User: What is the starting design, and how does it sit on its target?

Model: It is a 68-residue minibinder against a Streptomyces protein containing a peptidoglycan binding-like domain. Every structure and outcome here is computed, not measured.

Target sequence: MNTYKRFRRTAMATVLAGGAVLGGFTATGAAHASEDTGVVDGSGNTHDDWGDEGTLKKGDEGSTVALWQTVLMADGAYWKDSEGTLQQFTEDDISGEYDSRTASATKYWQMGKGLDQTGKANPDCFSYADDNLGTVNKKGKIVYEGAVDDVTFKRKTVAGYDEQVYYVDYDDSYVPATY

Starting binder: QISKSSEEELESLMMILDELLKILKKVIKELKEAKDDDDEDEIEKLEILIEIIQIMRKKVLEEIIKVQ

This is the structural model for those sequences.
């Protein structure tokens, strides 16, 4: 319940920031996120879209955390629980909150890819993962072709952004992937 | 700081893990097709196969952890 409420509030803040750009002065918010735009974005070939993404780490929350958790689930990442047992990251683990489970799953995801095992979803992680993105169709739909499951994102033009914004399906709606 | 012999073992384990993932993705695709066809016997066989592949993946991952 509280994870859903935090995700909803983060998604609502993103929607309000987008709406505030249209109806209010939200350049202040955009200025604070100007170097990485505050969203997962891209244009053209999808395999380069996530190269400039920021780092997610334990304690972070929001829809971009949910996007990364969706990648972990689609790739069948394992995480190690407090008893040392490997557990598979599942749809139920997509919380929008970068918890110890997400950090552990990221670490073993990195291990399986031969990346530095930091437990943080850094630009190298995103740049590796974007190679699994398909093409964007006319409705903005894009498939992430994960190791165990294919999942759908959207990439859409949004007013106020120079590149298209990625959307993640979280709690039965597509929301912009915000930091 | 791993030795050269450990680096060669790690590389071999990573290759095995990659092959298991390729097989797993193919079997999962077949499971989705079996579910679309409502083929319960095929679903059961593929779910068992997936479970076996996942056990192998866990064992390989545990060996990678030990080598590091």
């Amino acid at each position: 319940m509280n994870t859903y409420k935090r995700f909803r509030r983060t998604a609502m803040a993103t929607v309000l920031a987008g709406g505030a750009v249209l109806g209010g002065f939200t350049a202040t918010g955009a200025a604070h996120a100007s170097e990485d735009t505050g969203v997962v974005d891209g244009s053209g070939n999808t395999h380069d879209d996530w190269g400039d993404e920021g780092t997610l780490k334990k304690g972070d929350e929001g829809s971009t955390v949910a996007l990364w958790q969706t990648v972990l689930m689609a790739d069948g990442a394992y995480w190690k629980d407090s008893e040392g047992t490997l557990q598979q990251f599942t749809e139920d683990d997509i919380s929008g909150e970068y918890d110890s489970r997400t950090a552990s799953a990221t670490k073993y995801w990195q291990m399986g890819k031969g990346l530095d095992q930091t437990g943080k979803a850094n630009p190298d992680c995103f740049s590796y993962a974007d190679d699994n993105l398909g093409t964007v169709n006319k409705k903005g739909k894009i498939v992430y072709e994960g190791a165990v499951d294919d999942v759908t994102f959207k990439r859409k033009t949004v007013a106020g952004y120079d590149e298209q914004v990625y959307y993640v399906d979280y709690d039965d709606s597509y929301v912009p992937a915000t930091y | 700081q791993i030795s050269k012999s450990s680096e060669e073992e790690l590389e071999s384990l990573m290759m095995i893990l990659d092959e298991l993932l390729k097989i797993l993705k193919k079997v999962i695709k077949e499971l989705k097709e079996a579910k679309d066809d409502d083929d319960e016997d095929e679903i059961e066989k593929l779910e068992i196969l997936i479970e076996i592949i996942q056990i192998m993946r866990k064992k390989v991952l545990e060996e990678i952890i030990k080598v590091q």

The binder uses two helices. On the first, Met14 rests against the target's Met111 and Gly112, while Lys25 and Ile28 meet the target's stretch from Glu145 to Val148. The second lies across the target's Tyr78, Leu86, Tyr108 and Met111. Each mutant is compared with the reference, the best design so far.

User: The first mutant has glutamine in place of Lys25, which hydrogen-bonds to the target's Glu145 backbone and touches Ala147. Does predicted binding survive intact?

Model: No, it weakens, and no reliable pose emerges. This part of the target is acidic, so losing the positive charge may be the cost.

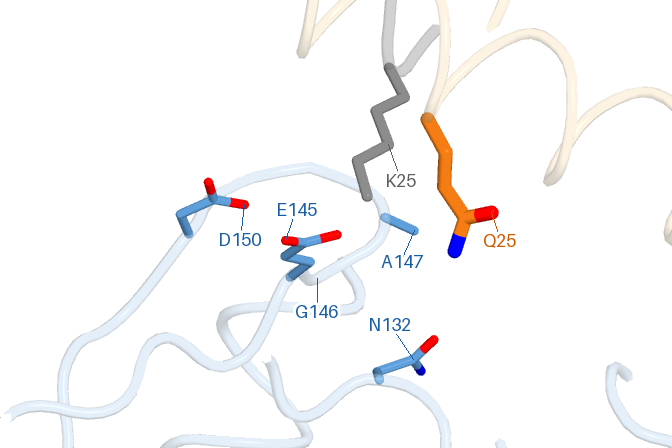
Glutamine in place of Lys25 near the target's Glu145 and Ala147, with the old side chain gray, the new one orange and target residues blue. Only one of the repeated predictions is pictured each time, with dashes for its possible hydrogen bonds; only those that persist from model to model count as bonds in the text.

User: Take leucine in place of that same Lys25, with serine in place of Gln54, which hydrogen-bonds to the target's Tyr78. Which way does predicted affinity shift?

Model: Downward, with the binder's placement uncertain. Leucine offers neither charge nor a side-chain hydrogen bond, but either change could contribute.

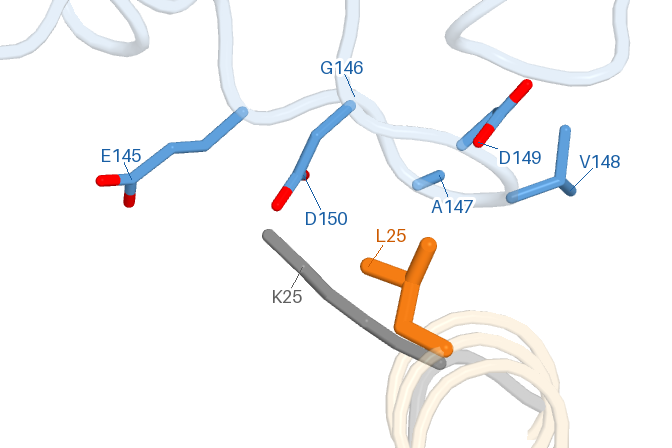
Leucine in place of Lys25, overlaid on the earlier pose beside target residues Glu145 to Asp150.

User: Does threonine in place of Lys25 alone strengthen the modelled hold on that stretch?

Model: No, predicted binding gets weaker, again without a dependable pose. Threonine is short and neutral, so polarity alone seems insufficient. The starting design remains the reference.

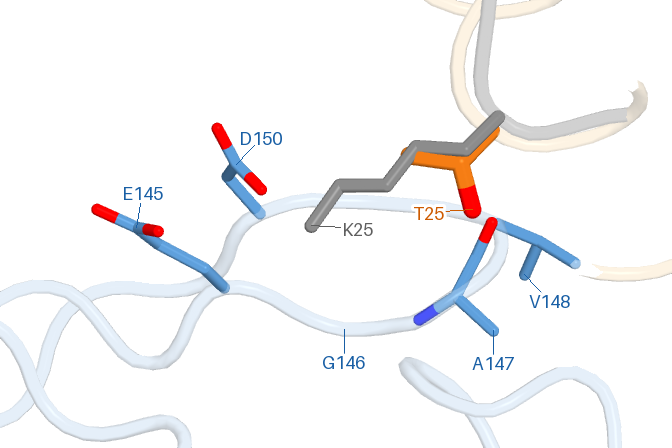
Threonine in place of Lys25, overlaid on the earlier pose near the target's Glu145, Ala147 and Asp150.

User: Leu21, on the first helix, only grazes the target's Ala147. Is glutamine in place of Leu21 favourable or unfavourable in the prediction?

Model: Favourable, and this mutant becomes the reference. Gln21 lies against the target's Val148, and the binder's Lys25 gains a salt bridge to Asp150, though Ile28 leaves Val148 and other contacts shift. An amide may suit these polar surroundings better than leucine.

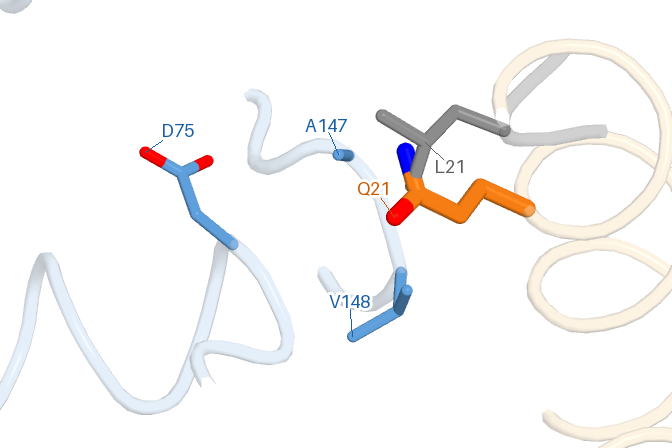
Glutamine in place of Leu21, with the target's Asp75, Ala147 and Val148.

User: On the second helix, Arg57 hydrogen-bonds to the target's Gly76 backbone and leans on Tyr78. Does modelled binding survive serine in place of Arg57?

Model: Yes, about intact, and the reference stands. Ser57 hardly reaches Tyr78, but the binder's Lys58 now contacts that ring and may compensate.

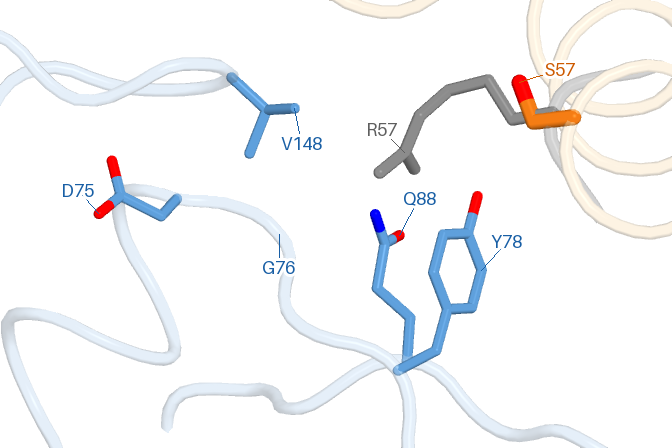
Serine in place of Arg57, near the target's Gly76 and Tyr78.

User: Met14 now rests on the target's Gly112. In which direction does arginine in place of Met14 move computed affinity?

Model: Sharply upward, giving a new reference. Arg14 hydrogen-bonds to the target's Met111 backbone and lies along Gly112 and Gly114. The binder's Leu17 also meets Gly112, and Ile28 regains Val148 as Gln21 and Lys25 leave it. Arginine's guanidinium probably suits the exposed backbone where this target helix ends.

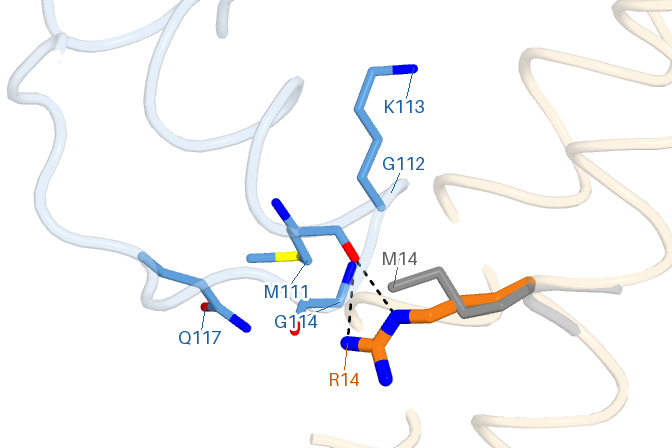
Arginine in place of Met14 by the target's Met111, Gly112 and Gly114, with the old binder overlaid on the new pose.

User: Lys32 just brushes the target's Asp150, and Ile65 sits against its Leu86, Tyr108 and Met111. Do aspartate in place of Lys32 and valine in place of Ile65 strengthen predicted binding?

Model: No, it is predicted to be far weaker, with no trustworthy pose, so both are dropped. Aspartate may repel the acidic stretch and valine may underfill the hydrophobic patch, but their effects cannot be separated.

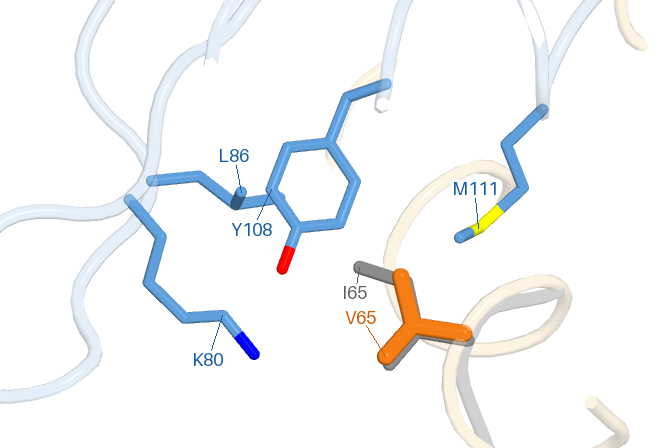
Valine in place of Ile65, overlaid on the earlier pose near the target's Leu86, Tyr108 and Met111.

User: Arg57 still contacts the target's Gly76 backbone and Tyr78. Lys58 touches Tyr78 and Leu86, and hydrogen-bonds to the latter's backbone. Are isoleucine in place of Arg57 and valine in place of Lys58 predicted to be favourable or unfavourable?

Model: Favourable, and both enter the reference. Ile57 and Val58 press on Tyr78, with Val58 also on Leu86. Both hydrogen bonds go, as do the binder's Glu62 and Ile65 contacts with Leu86, while Gln21 gains a hydrogen bond to the target's Asp75 backbone. Compact nonpolar side chains plausibly suit this hydrophobic surface, though neither change earns the credit alone.

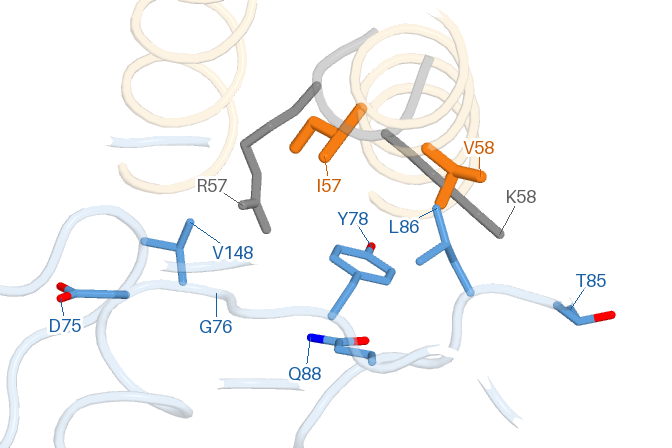
Isoleucine in place of Arg57 and valine in place of Lys58, with the target's Gly76, Tyr78 and Leu86.

User: Lys45, on the second helix, makes no lasting contact with the target. Does predicted binding survive arginine in place of Lys45?

Model: Yes, essentially intact. Arg45 keeps the charge and also stays clear of the target.

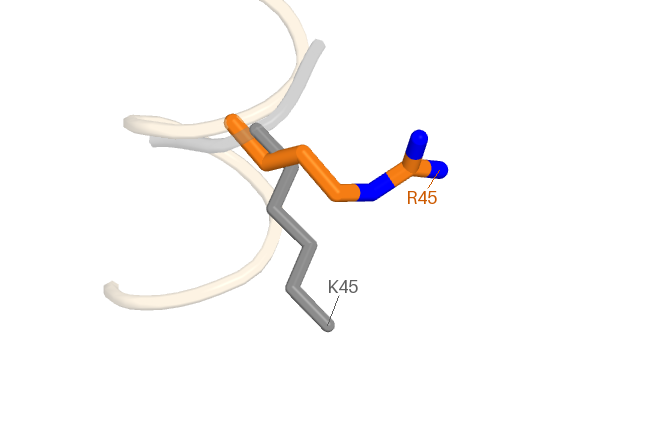
Arginine in place of Lys45, with no target residue near enough to draw.

User: Glu30, on the first helix, also lacks a stable target contact. Which way does arginine in place of Glu30 shift expected affinity?

Model: Neither way; predicted affinity is about unchanged. Arg30 finds no partner, which suggests that added positive charge does little away from the interface.

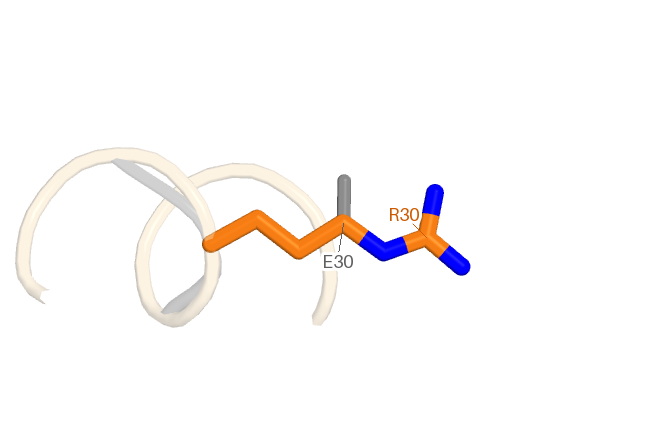
Arginine in place of Glu30, with no target residue close enough to show.

User: Does glutamine in place of Leu46, a second-helix residue with no regular target contact, strengthen the modelled hold?

Model: No, predicted binding stays roughly where it was, and Gln46 remains off the interface. None of these three changes is kept.

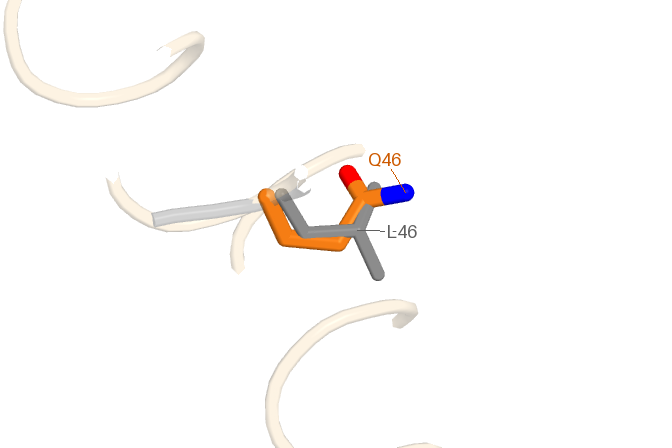
Glutamine in place of Leu46, with no target residue in drawing range.

User: Arg14 bonds to the target's Met111 backbone and covers Gly112 and Gly114. Is lysine in place of Arg14 favourable or unfavourable for computed binding?

Model: Unfavourable, so arginine stays. Lys14 only skims those residues, the hydrogen bond disappears, and the binder's Leu61 loses the target's Met111. Since methionine and lysine both fare worse, arginine's reach and flat, hydrogen-bonding tip seem to matter beyond charge.

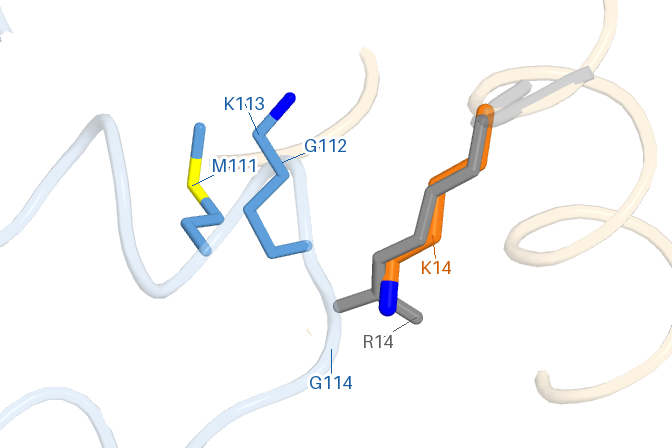
Lysine in place of Arg14, beside the target's Met111, Gly112 and Gly114.

User: Gln54 now hydrogen-bonds to the target's Gln88. Does modelled binding survive arginine in place of Gln54?

Model: Yes, much as before, so the reference stands. Arg54 keeps that bond and also leans on Gln88, while the binder's Ile28 loses the target's Val148. There seems to be room for a longer side chain, without evident benefit.

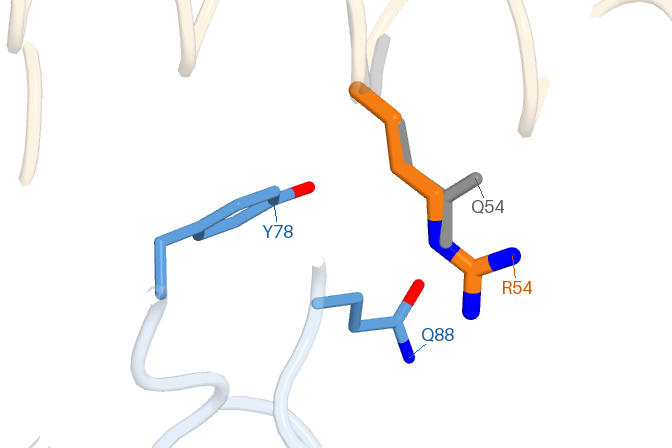
Arginine in place of Gln54, with the target's Tyr78 and Gln88.

User: Lys25 now hydrogen-bonds to the target's Gly146 backbone, lies along Ala147, Val148 and Asp149, and forms a salt bridge with Asp150. Which way does aspartate in place of Lys25 move predicted affinity?

Model: Steeply downward, with no reliable pose, so lysine stays. Like the other replacements here, aspartate lacks lysine's length and positive charge, and it probably repels the target's aspartates too.

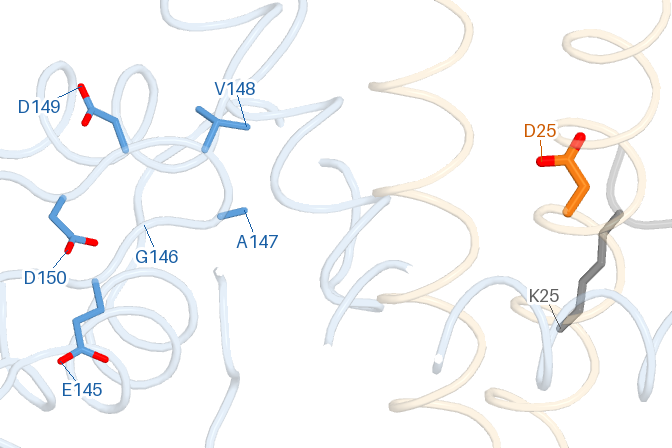
Aspartate in place of Lys25, beside target residues Glu145 to Asp150.

User: Lys29, a helical turn further on, has no consistent target contact. Does arginine in place of Lys29 strengthen predicted binding?

Model: No, it stays about level, and the change is not kept. Arg29 makes no lasting contact either, despite the target's Asp150 nearby.

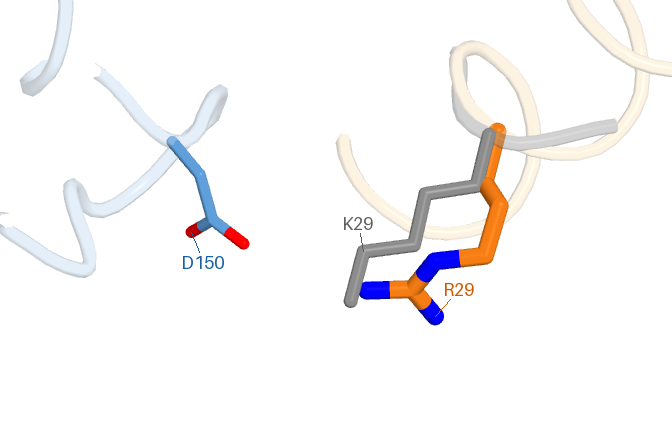
Arginine in place of Lys29, with the target's Asp150.

User: Is threonine in place of Gln54, the partner of the target's Gln88, predicted to be favourable or unfavourable?

Model: Neither; it looks neutral, and glutamine stays. Thr54 loses the hydrogen bond and only brushes the target's Tyr78, so that bond appears dispensable.

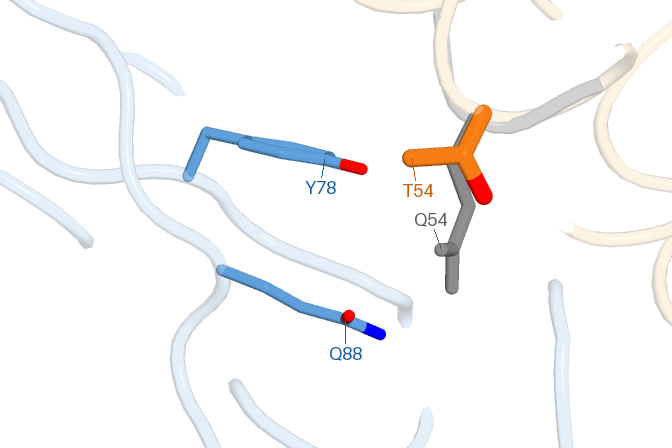
Threonine in place of Gln54, near the target's Tyr78 and Gln88.

User: Which design comes out best overall?

Model: The one carrying Arg14, Gln21, Ile57 and Val58. It is predicted to bind far better than the start, with a confidently modelled interface.

Final binder: QISKSSEEELESLRMILDELQKILKKVIKELKEAKDDDDEDEIEKLEILIEIIQIMIVKVLEEIIKVQ

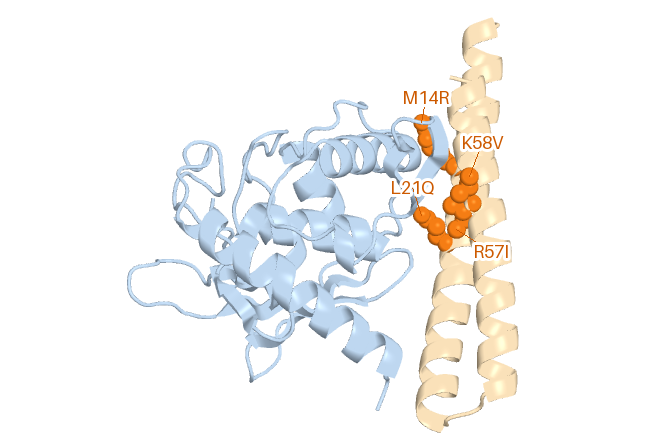
The final complex, with the target pale blue, the binder pale orange and side chains that differ from the start as orange spheres.

User: What does this target want from a binder?

Model: On the binder's first helix, the predictions favour arginine at 14 against the target's Met111 backbone, glutamine at 21 near Asp75 and Val148, and lysine at 25 by Asp149 and Asp150. The binder's Leu24 and Ile28 cover the target's Val148, and Lys32 pairs with Asp149.

On the second helix they favour a nonpolar face. Ile57 and Val58, supported as a pair, join Leu61, Ile64 and Ile65 over the target's Tyr78, Leu86, Tyr108 and Met111. Binder positions 29, 30, 45, 46 and 54 tolerate the single changes tried.

The predictions argue against lysine or methionine at 14, shorter neutral or acidic side chains at 25, and the combination of aspartate at 32 with valine at 65.